The target is ribonuclease E inhibitor RraB, from Pseudomonadota.

Target sequence: MFANMKAHTAWDLNGDLLWGYYFTAASKPELEEASKALVARGYRLVEVRPLEKASAGVPDLWQLHVERVEHHTPESLLARNEELYALAAKLRLNSYDGMDVGPAK

Starting nanobody, numbered sequentially rather than by an antibody scheme: EVQLVESGGGLVQAGGSLGLSCSASGLTFSTYGMGWYRQAPGKQREFVARISTRGYVEYADTVKGRFTISRDNAKNTVYLQMNSLKPEDTAVYYCSSDYGYWVDYWGQGTLVTVSS

Modelled complex:
Amino acid sequence: MFANMKAHTAWDLNGDLLWGYYFTAASKPELEEASKALVARGYRLVEVRPLEKASAGVPDLWQLHVERVEHHTPESLLARNEELYALAAKLRLNSYDGMDVGPAK
Amino acid sequence: EVQLVESGGGLVQAGGSLGLSCSASGLTFSTYGMGWYRQAPGKQREFVARISTRGYVEYADTVKGRFTISRDNAKNTVYLQMNSLKPEDTAVYYCSSDYGYWVDYWGQGTLVTVSS
Repeated sequence: MFANMKAHTAWDLNGDLLWGYYFTAASKPELEEASKALVARGYRLVEVRPLEKASAGVPDLWQLHVERVEHHTPESLLARNEELYALAAKLRLNSYDGMDVGPAK
Repeated sequence: EVQLVESGGGLVQAGGSLGLSCSASGLTFSTYGMGWYRQAPGKQREFVARISTRGYVEYADTVKGRFTISRDNAKNTVYLQMNSLKPEDTAVYYCSSDYGYWVDYWGQGTLVTVSS
């Protein structure tokens, strides 16, 4: 990730970027509750939405998208990912699904 | 070395259908989200469709209801079925692979031309 960002973007990797974080759960109320916990921790809620299924055999799932303008190093991002995996487990969510990054506002 | 190789592009009449496929090698296919992007001449590359590792799909509004993404993990292949094609669908279509929404790899592209 960081090497790719350095090679292919003009972003200031030593400054703040817009980091997105994604969670899933079986129901909307579970994610709405989780969003309150994340907002209290300084994240901004982007949306809670149902995920579309490729086939009828796939279980219903919802997605929570939160974001935060912040700086990461490879080490701090690893620590954040471990924290978010643990938070998803503590809140009994289906998963912490990953993150993305873009330029800060 | 990771390689994504698209096939199935060509010339098709408006209202017709075309199926694209993308074969992946050099990665553990089942752990990547797979997707399709397209780029028309003079325009930016735009998202078309994505299928997650667990069978969840996303579509651009402009293709929803007409295009269907699917994957076959046994064949390391992702597919895009394109129905009710319009001239506006004319573009080079690129296969993508991602790990948690960040696109790691791109294919070389396959040209789709929709004539009126």

All structures and changes in binding described here come from prediction, not measurement.

## Tyr56→Met

Tyr56→Met is predicted to destabilize the complex severely compared with the starting design, our first reference. In the binder's CDR2, Tyr56 lies against target Leu51, Lys53, Val58 and Leu61 and hydrogen-bonds to the backbone of Pro59. The mutant has no reliable bound structure, perhaps because methionine offers neither the broad ring nor the hydroxyl.

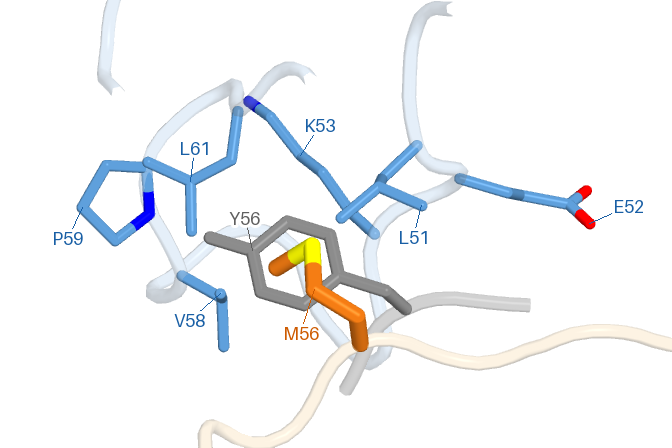
Tyr56→Met, with the old side chain gray, the new one orange, and target residues including Leu51, Pro59 and Leu61 blue. The close-ups each come from a single predicted structure, whose polar contacts are dashed; the text counts only contacts that most of the models share.

## Gly55→Arg + Tyr56→Phe

The complex bearing Gly55→Arg + Tyr56→Phe is likely much looser than the reference. Binder Gly55 normally shares a backbone hydrogen bond with target Ala54, but this mutant cannot be placed with confidence. Phenylalanine lacks the hydroxyl that reaches target Pro59, although the bulky arginine could also be responsible.

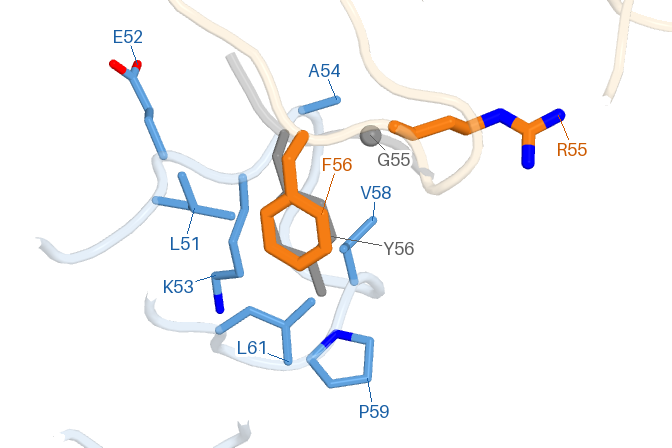
Gly55→Arg + Tyr56→Phe beside target Leu51, Ala54, Val58 and Pro59.

## Tyr56→Val + Gly100→Arg

With Tyr56→Val + Gly100→Arg, the binder likely ranks far below the reference. Gly100, in CDR3, only grazes the target stretch from Asp97 to Asp100. No dependable complex emerges: valine may be too short to replace tyrosine, and arginine may fit poorly where there was no side chain.

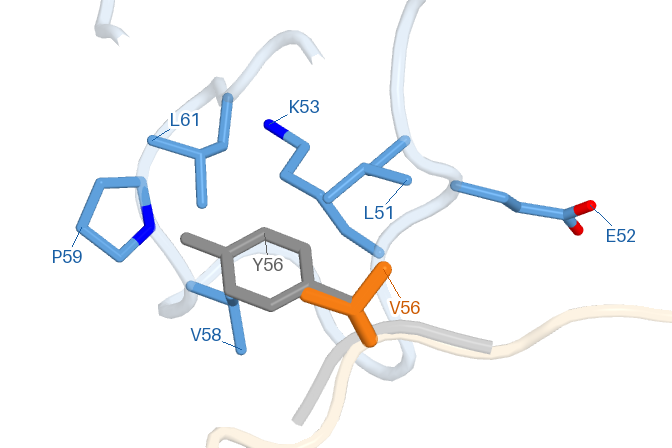
Tyr56→Val laid onto the reference pose, near target Leu51, Val58, Pro59 and Leu61.

## Arg54→Ala + Val57→Tyr

The Arg54→Ala + Val57→Tyr mutant is predicted to be a far worse binder. In the reference, Arg54 hydrogen-bonds to target Asn94, while binder Val57 pairs its backbone with target Glu52 and rests against Glu52 and Ala54. The mutant's placement is uncertain, so losing a polar side chain and crowding the paired backbones are both possible explanations.

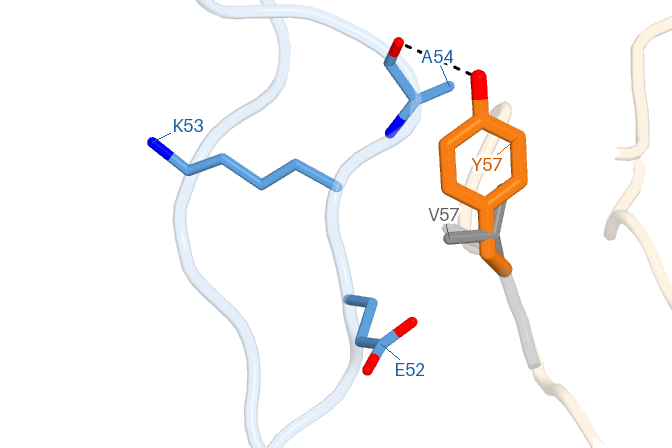
Val57→Tyr beside target Glu52, Lys53 and Ala54.

## Arg54→Val + Tyr56→Leu

After Arg54→Val + Tyr56→Leu, predicted affinity is much lower, and no convincing binding mode remains. These purely aliphatic side chains cannot reproduce the hydrogen bonds to target Asn94 and Pro59, which may account for the loss.

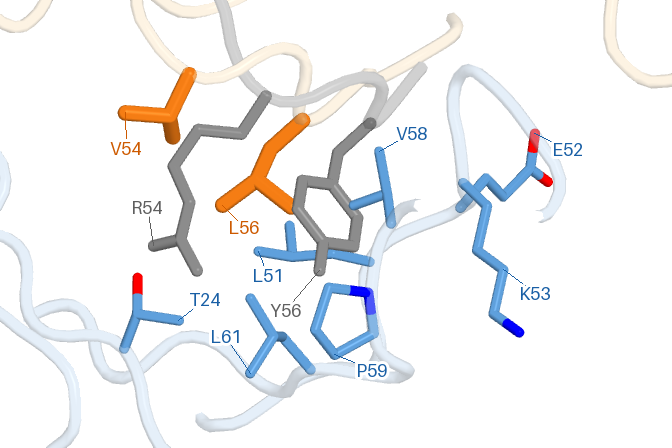
Arg54→Val + Tyr56→Leu with target Thr24, Leu51, Pro59 and Leu61.

## Val57→Arg

Val57→Arg has far lower computed affinity than the reference. A positive charge near target Glu52 might seem attractive, yet the mutant yields no trustworthy pose. Compact, β-branched valine favors an extended backbone and probably supports the pairing with Glu52 better.

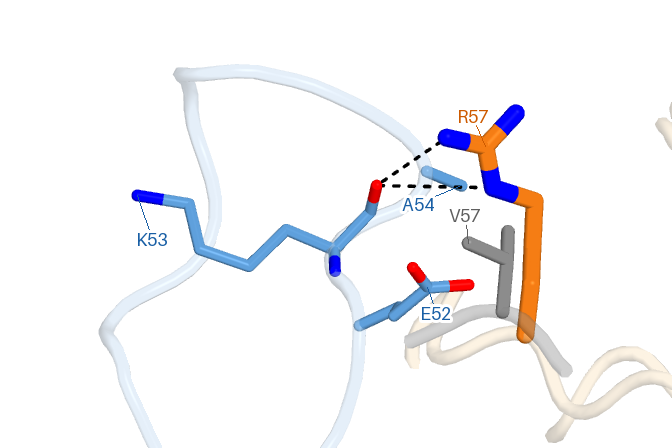
Val57→Arg beside target Glu52, Lys53 and Ala54.

## Asp98→Phe + Trp102→Phe

Asp98→Phe + Trp102→Phe is predicted to stabilize the complex greatly, and this mutant becomes the reference. Binder Trp102 contacts target Met1, Asn4, Met5, Trp11 and Val101. The smaller phenylalanine keeps Met1, Met5 and Val101 and adds a backbone hydrogen bond with target Met99. Elsewhere, binder Tyr99 now packs against target Met1 and Met99, and binder Arg54 bonds to target Ser95.

Binder position 98 has no lasting target contact before or after. CDR3 may simply settle better onto this methionine-rich surface, but neither substitution can be credited alone.

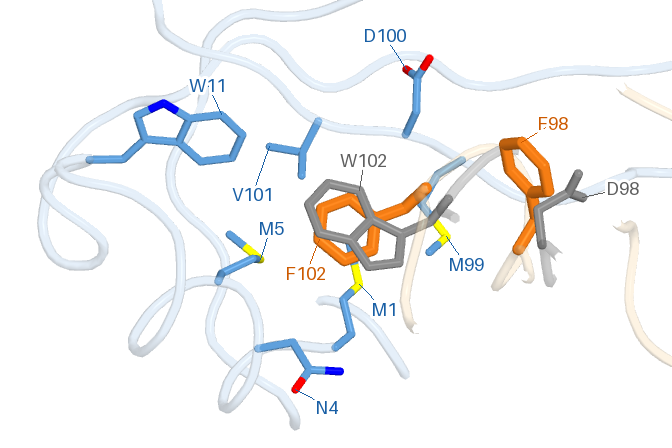
Asp98→Phe + Trp102→Phe with target Met1, Met5, Trp11, Met99 and Val101.

## Ser52→Asn

The complex bearing Ser52→Asn is likely looser than the reference. Neither residue steadily touches the target. In the mutant, however, binder Arg50 sits close to target Arg49, suggesting an indirect cost from repulsion between positive charges.

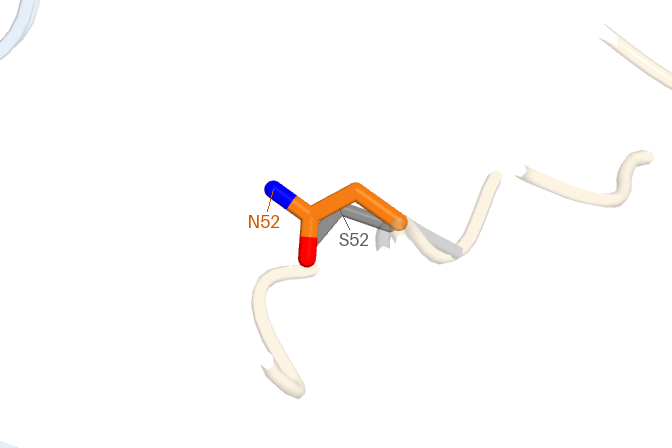
Ser52→Asn, with no target residue near enough to draw.

## Gly100→Arg + Asp104→Ser

With Gly100→Arg + Asp104→Ser, the binder likely ranks far below the reference. Arginine replaces glycine's glancing contacts with hydrogen bonds to target Tyr85 and the Asp97 backbone. Serine, though, gives up Asp104's hydrogen bonds to target Met1 and Asn4. Binder Tyr99 also loses its packing, and binder Arg54 its bond to target Ser95. These losses apparently outweigh the new contacts.

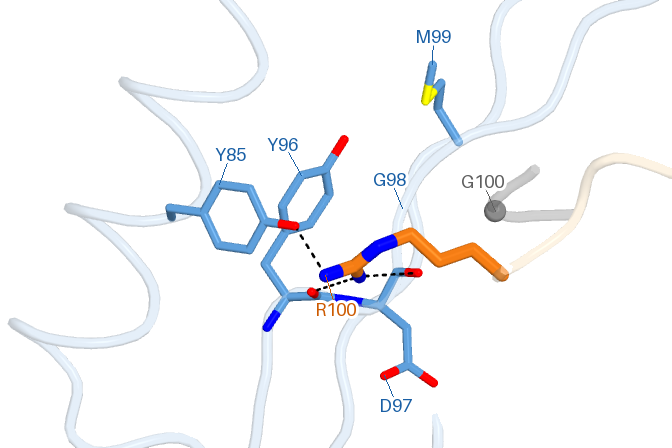
Gly100→Arg near target Tyr85, Asp97, Gly98 and Met99.

## Gly55→Asn + Phe102→Gln

The Gly55→Asn + Phe102→Gln mutant is predicted to bind about as well as the reference, which is retained. Asn55 preserves the backbone bond with target Ala54. Gln102 keeps contact with target Met1, Met99 and Val101, trades Met5 for Asp100, and hydrogen-bonds to the Val101 backbone. Target Asn4 switches partners from binder Asp104 to Val103 and Trp106. Gains and losses seem to balance.

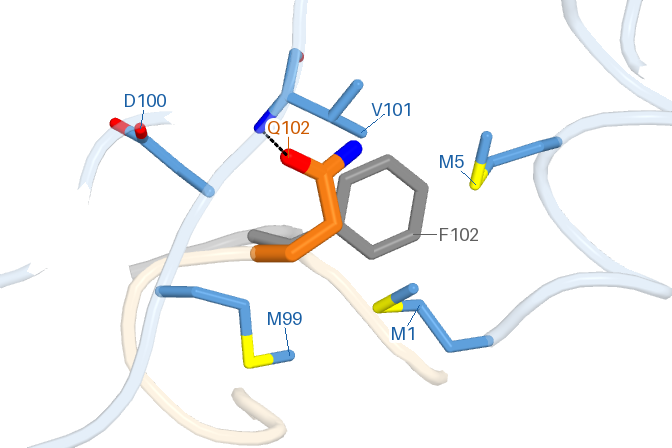
Phe102→Gln among target Met1, Met5, Met99, Asp100 and Val101.

## Gly55→Val + Tyr99→Pro

After Gly55→Val + Tyr99→Pro, expected affinity falls sharply, and the bound arrangement becomes uncertain. Proline removes the ring that lies against target Met1 and Met99 and restricts the CDR3 backbone. Valine might also strain CDR2 where it bonds to target Ala54; the two effects cannot be separated.

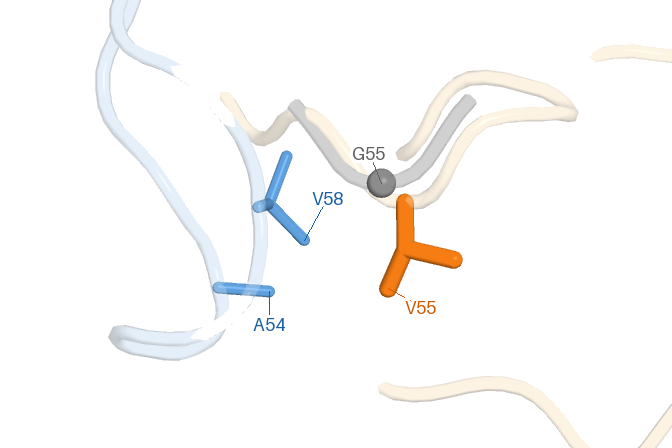
Gly55→Val beside target Ala54 and Val58.

## Tyr56→Arg + Gly100→Asn

Tyr56→Arg + Gly100→Asn gives much lower modelled affinity than the reference. With no reliable pose, asparagine's effect near target Asp97 to Met99 is unknown. Arginine is a plausible culprit, since it brings charge to the largely hydrophobic target patch around Leu51, Val58 and Leu61.

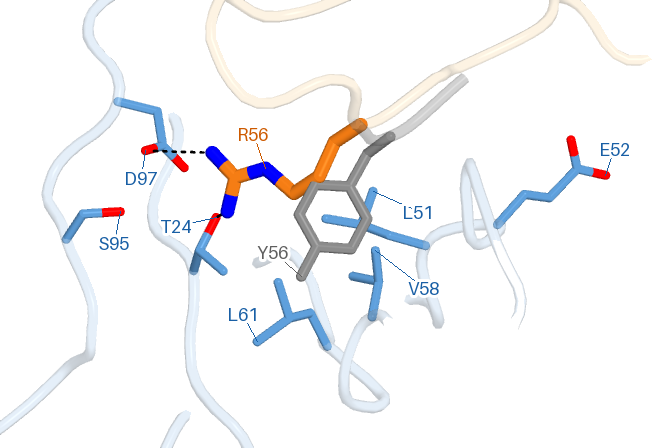
Tyr56→Arg with target Leu51, Val58, Leu61, Ser95 and Asp97.

## Tyr101→Leu

Tyr101→Leu is predicted to destabilize the complex strongly. Leucine retains the backbone bond with target Met99 and the packing against Tyr22 and Asp100, but loses the hydrogen bond to Gln63 and the contact with Asp97. This partly polar site appears to need tyrosine's reach and hydroxyl as well as hydrophobic bulk.

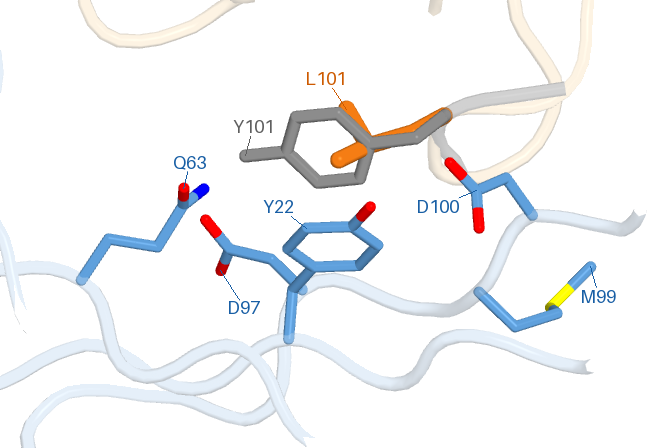
Tyr101→Leu among target Tyr22, Gln63, Asp97, Met99 and Asp100.

## Tyr56→Arg

The complex bearing Tyr56→Arg alone is likely far looser than the reference, and its geometry is unresolved. The substitution is therefore damaging even without Gly100→Asn, probably because arginine cannot mimic tyrosine's combination of ring packing and a bond to target Pro59.

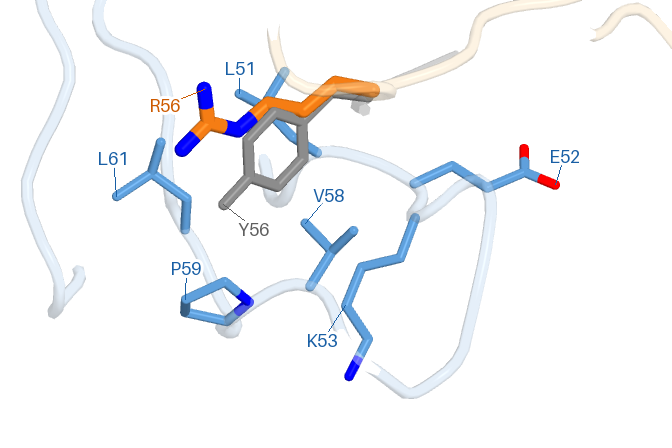
Tyr56→Arg laid onto the reference pose, near target Leu51, Val58, Pro59 and Leu61.

## Gly33→Ala

With Gly33→Ala, the binder likely ranks above the reference, and the substitution is carried forward. This CDR1 position makes no persistent target contact in either form, and binder Tyr101 loses its packing against target Asp97, so the contacts do not explain the gain. Alanine may steady the binder's own backbone.

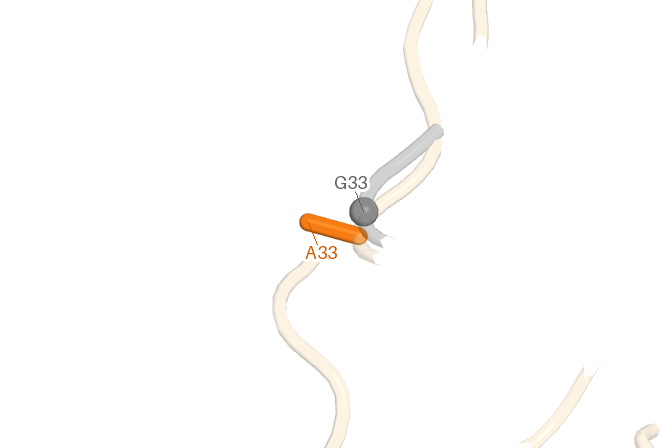
Gly33→Ala, with no target residue near enough to draw.

## Gly55→Tyr + Gly100→Met

The Gly55→Tyr + Gly100→Met mutant is predicted to be a better binder and becomes the reference. Tyr55 keeps the backbone bond with target Ala54, while Met100 packs against target Gly98 and Met99, which glycine only brushes. Binder Tyr101 gains packing against target Asp97 and Gly98 and a hydrogen bond to Asp97.

In exchange, binder Arg54 loses its bond to target Ser95 and its salt bridge with Asp97, and binder Phe102 loses its backbone bond with target Met99. Fuller CDR3 packing may explain the net gain, though neither substitution is tested alone.

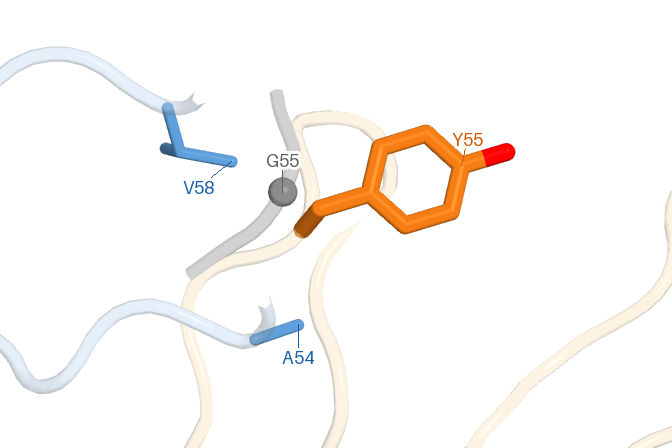
Gly55→Tyr beside target Ala54 and Val58.

## The resulting design

The best design carries Gly33→Ala + Gly55→Tyr + Asp98→Phe + Gly100→Met + Trp102→Phe. It has a confidently modelled interface and is predicted to bind far better than the starting nanobody.

Final sequence: EVQLVESGGGLVQAGGSLGLSCSASGLTFSTYAMGWYRQAPGKQREFVARISTRYYVEYADTVKGRFTISRDNAKNTVYLQMNSLKPEDTAVYYCSSFYMYFVDYWGQGTLVTVSS

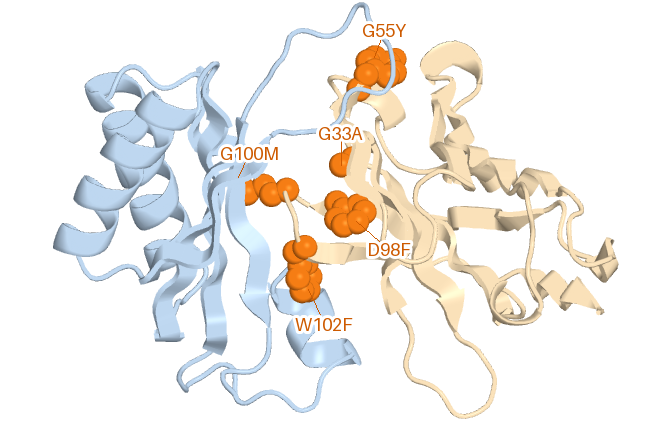
The final complex, with the target pale blue, the binder pale orange and the substituted side chains as orange spheres.

The predictions favor a binder that grips RraB through both CDR2 and CDR3. In CDR2, they favor Tyr56 for its ring and hydroxyl, compact Val57 alongside target Glu52, and an intact backbone bond from position 55, which accepts glycine, asparagine or tyrosine. Binder Glu58, salt-bridged to target Arg49, and binder Tyr59, against target Glu52, complete this patch, although neither is varied.

In CDR3, they favor Tyr101 reaching target Gln63, together with binder Tyr99, Met100 and Phe102 against the target's methionines and binder Asp104 bonded to target Asn4. Position 102 also tolerates glutamine, at least alongside Asn55. Away from the contacts, the favored design has Ala33 and Phe98. The predictions argue against replacing Tyr56 and against arginine at 57, leucine at 101 or asparagine at 52. Proline at 99 and arginine at 100 also look risky, though they appear only in double mutants.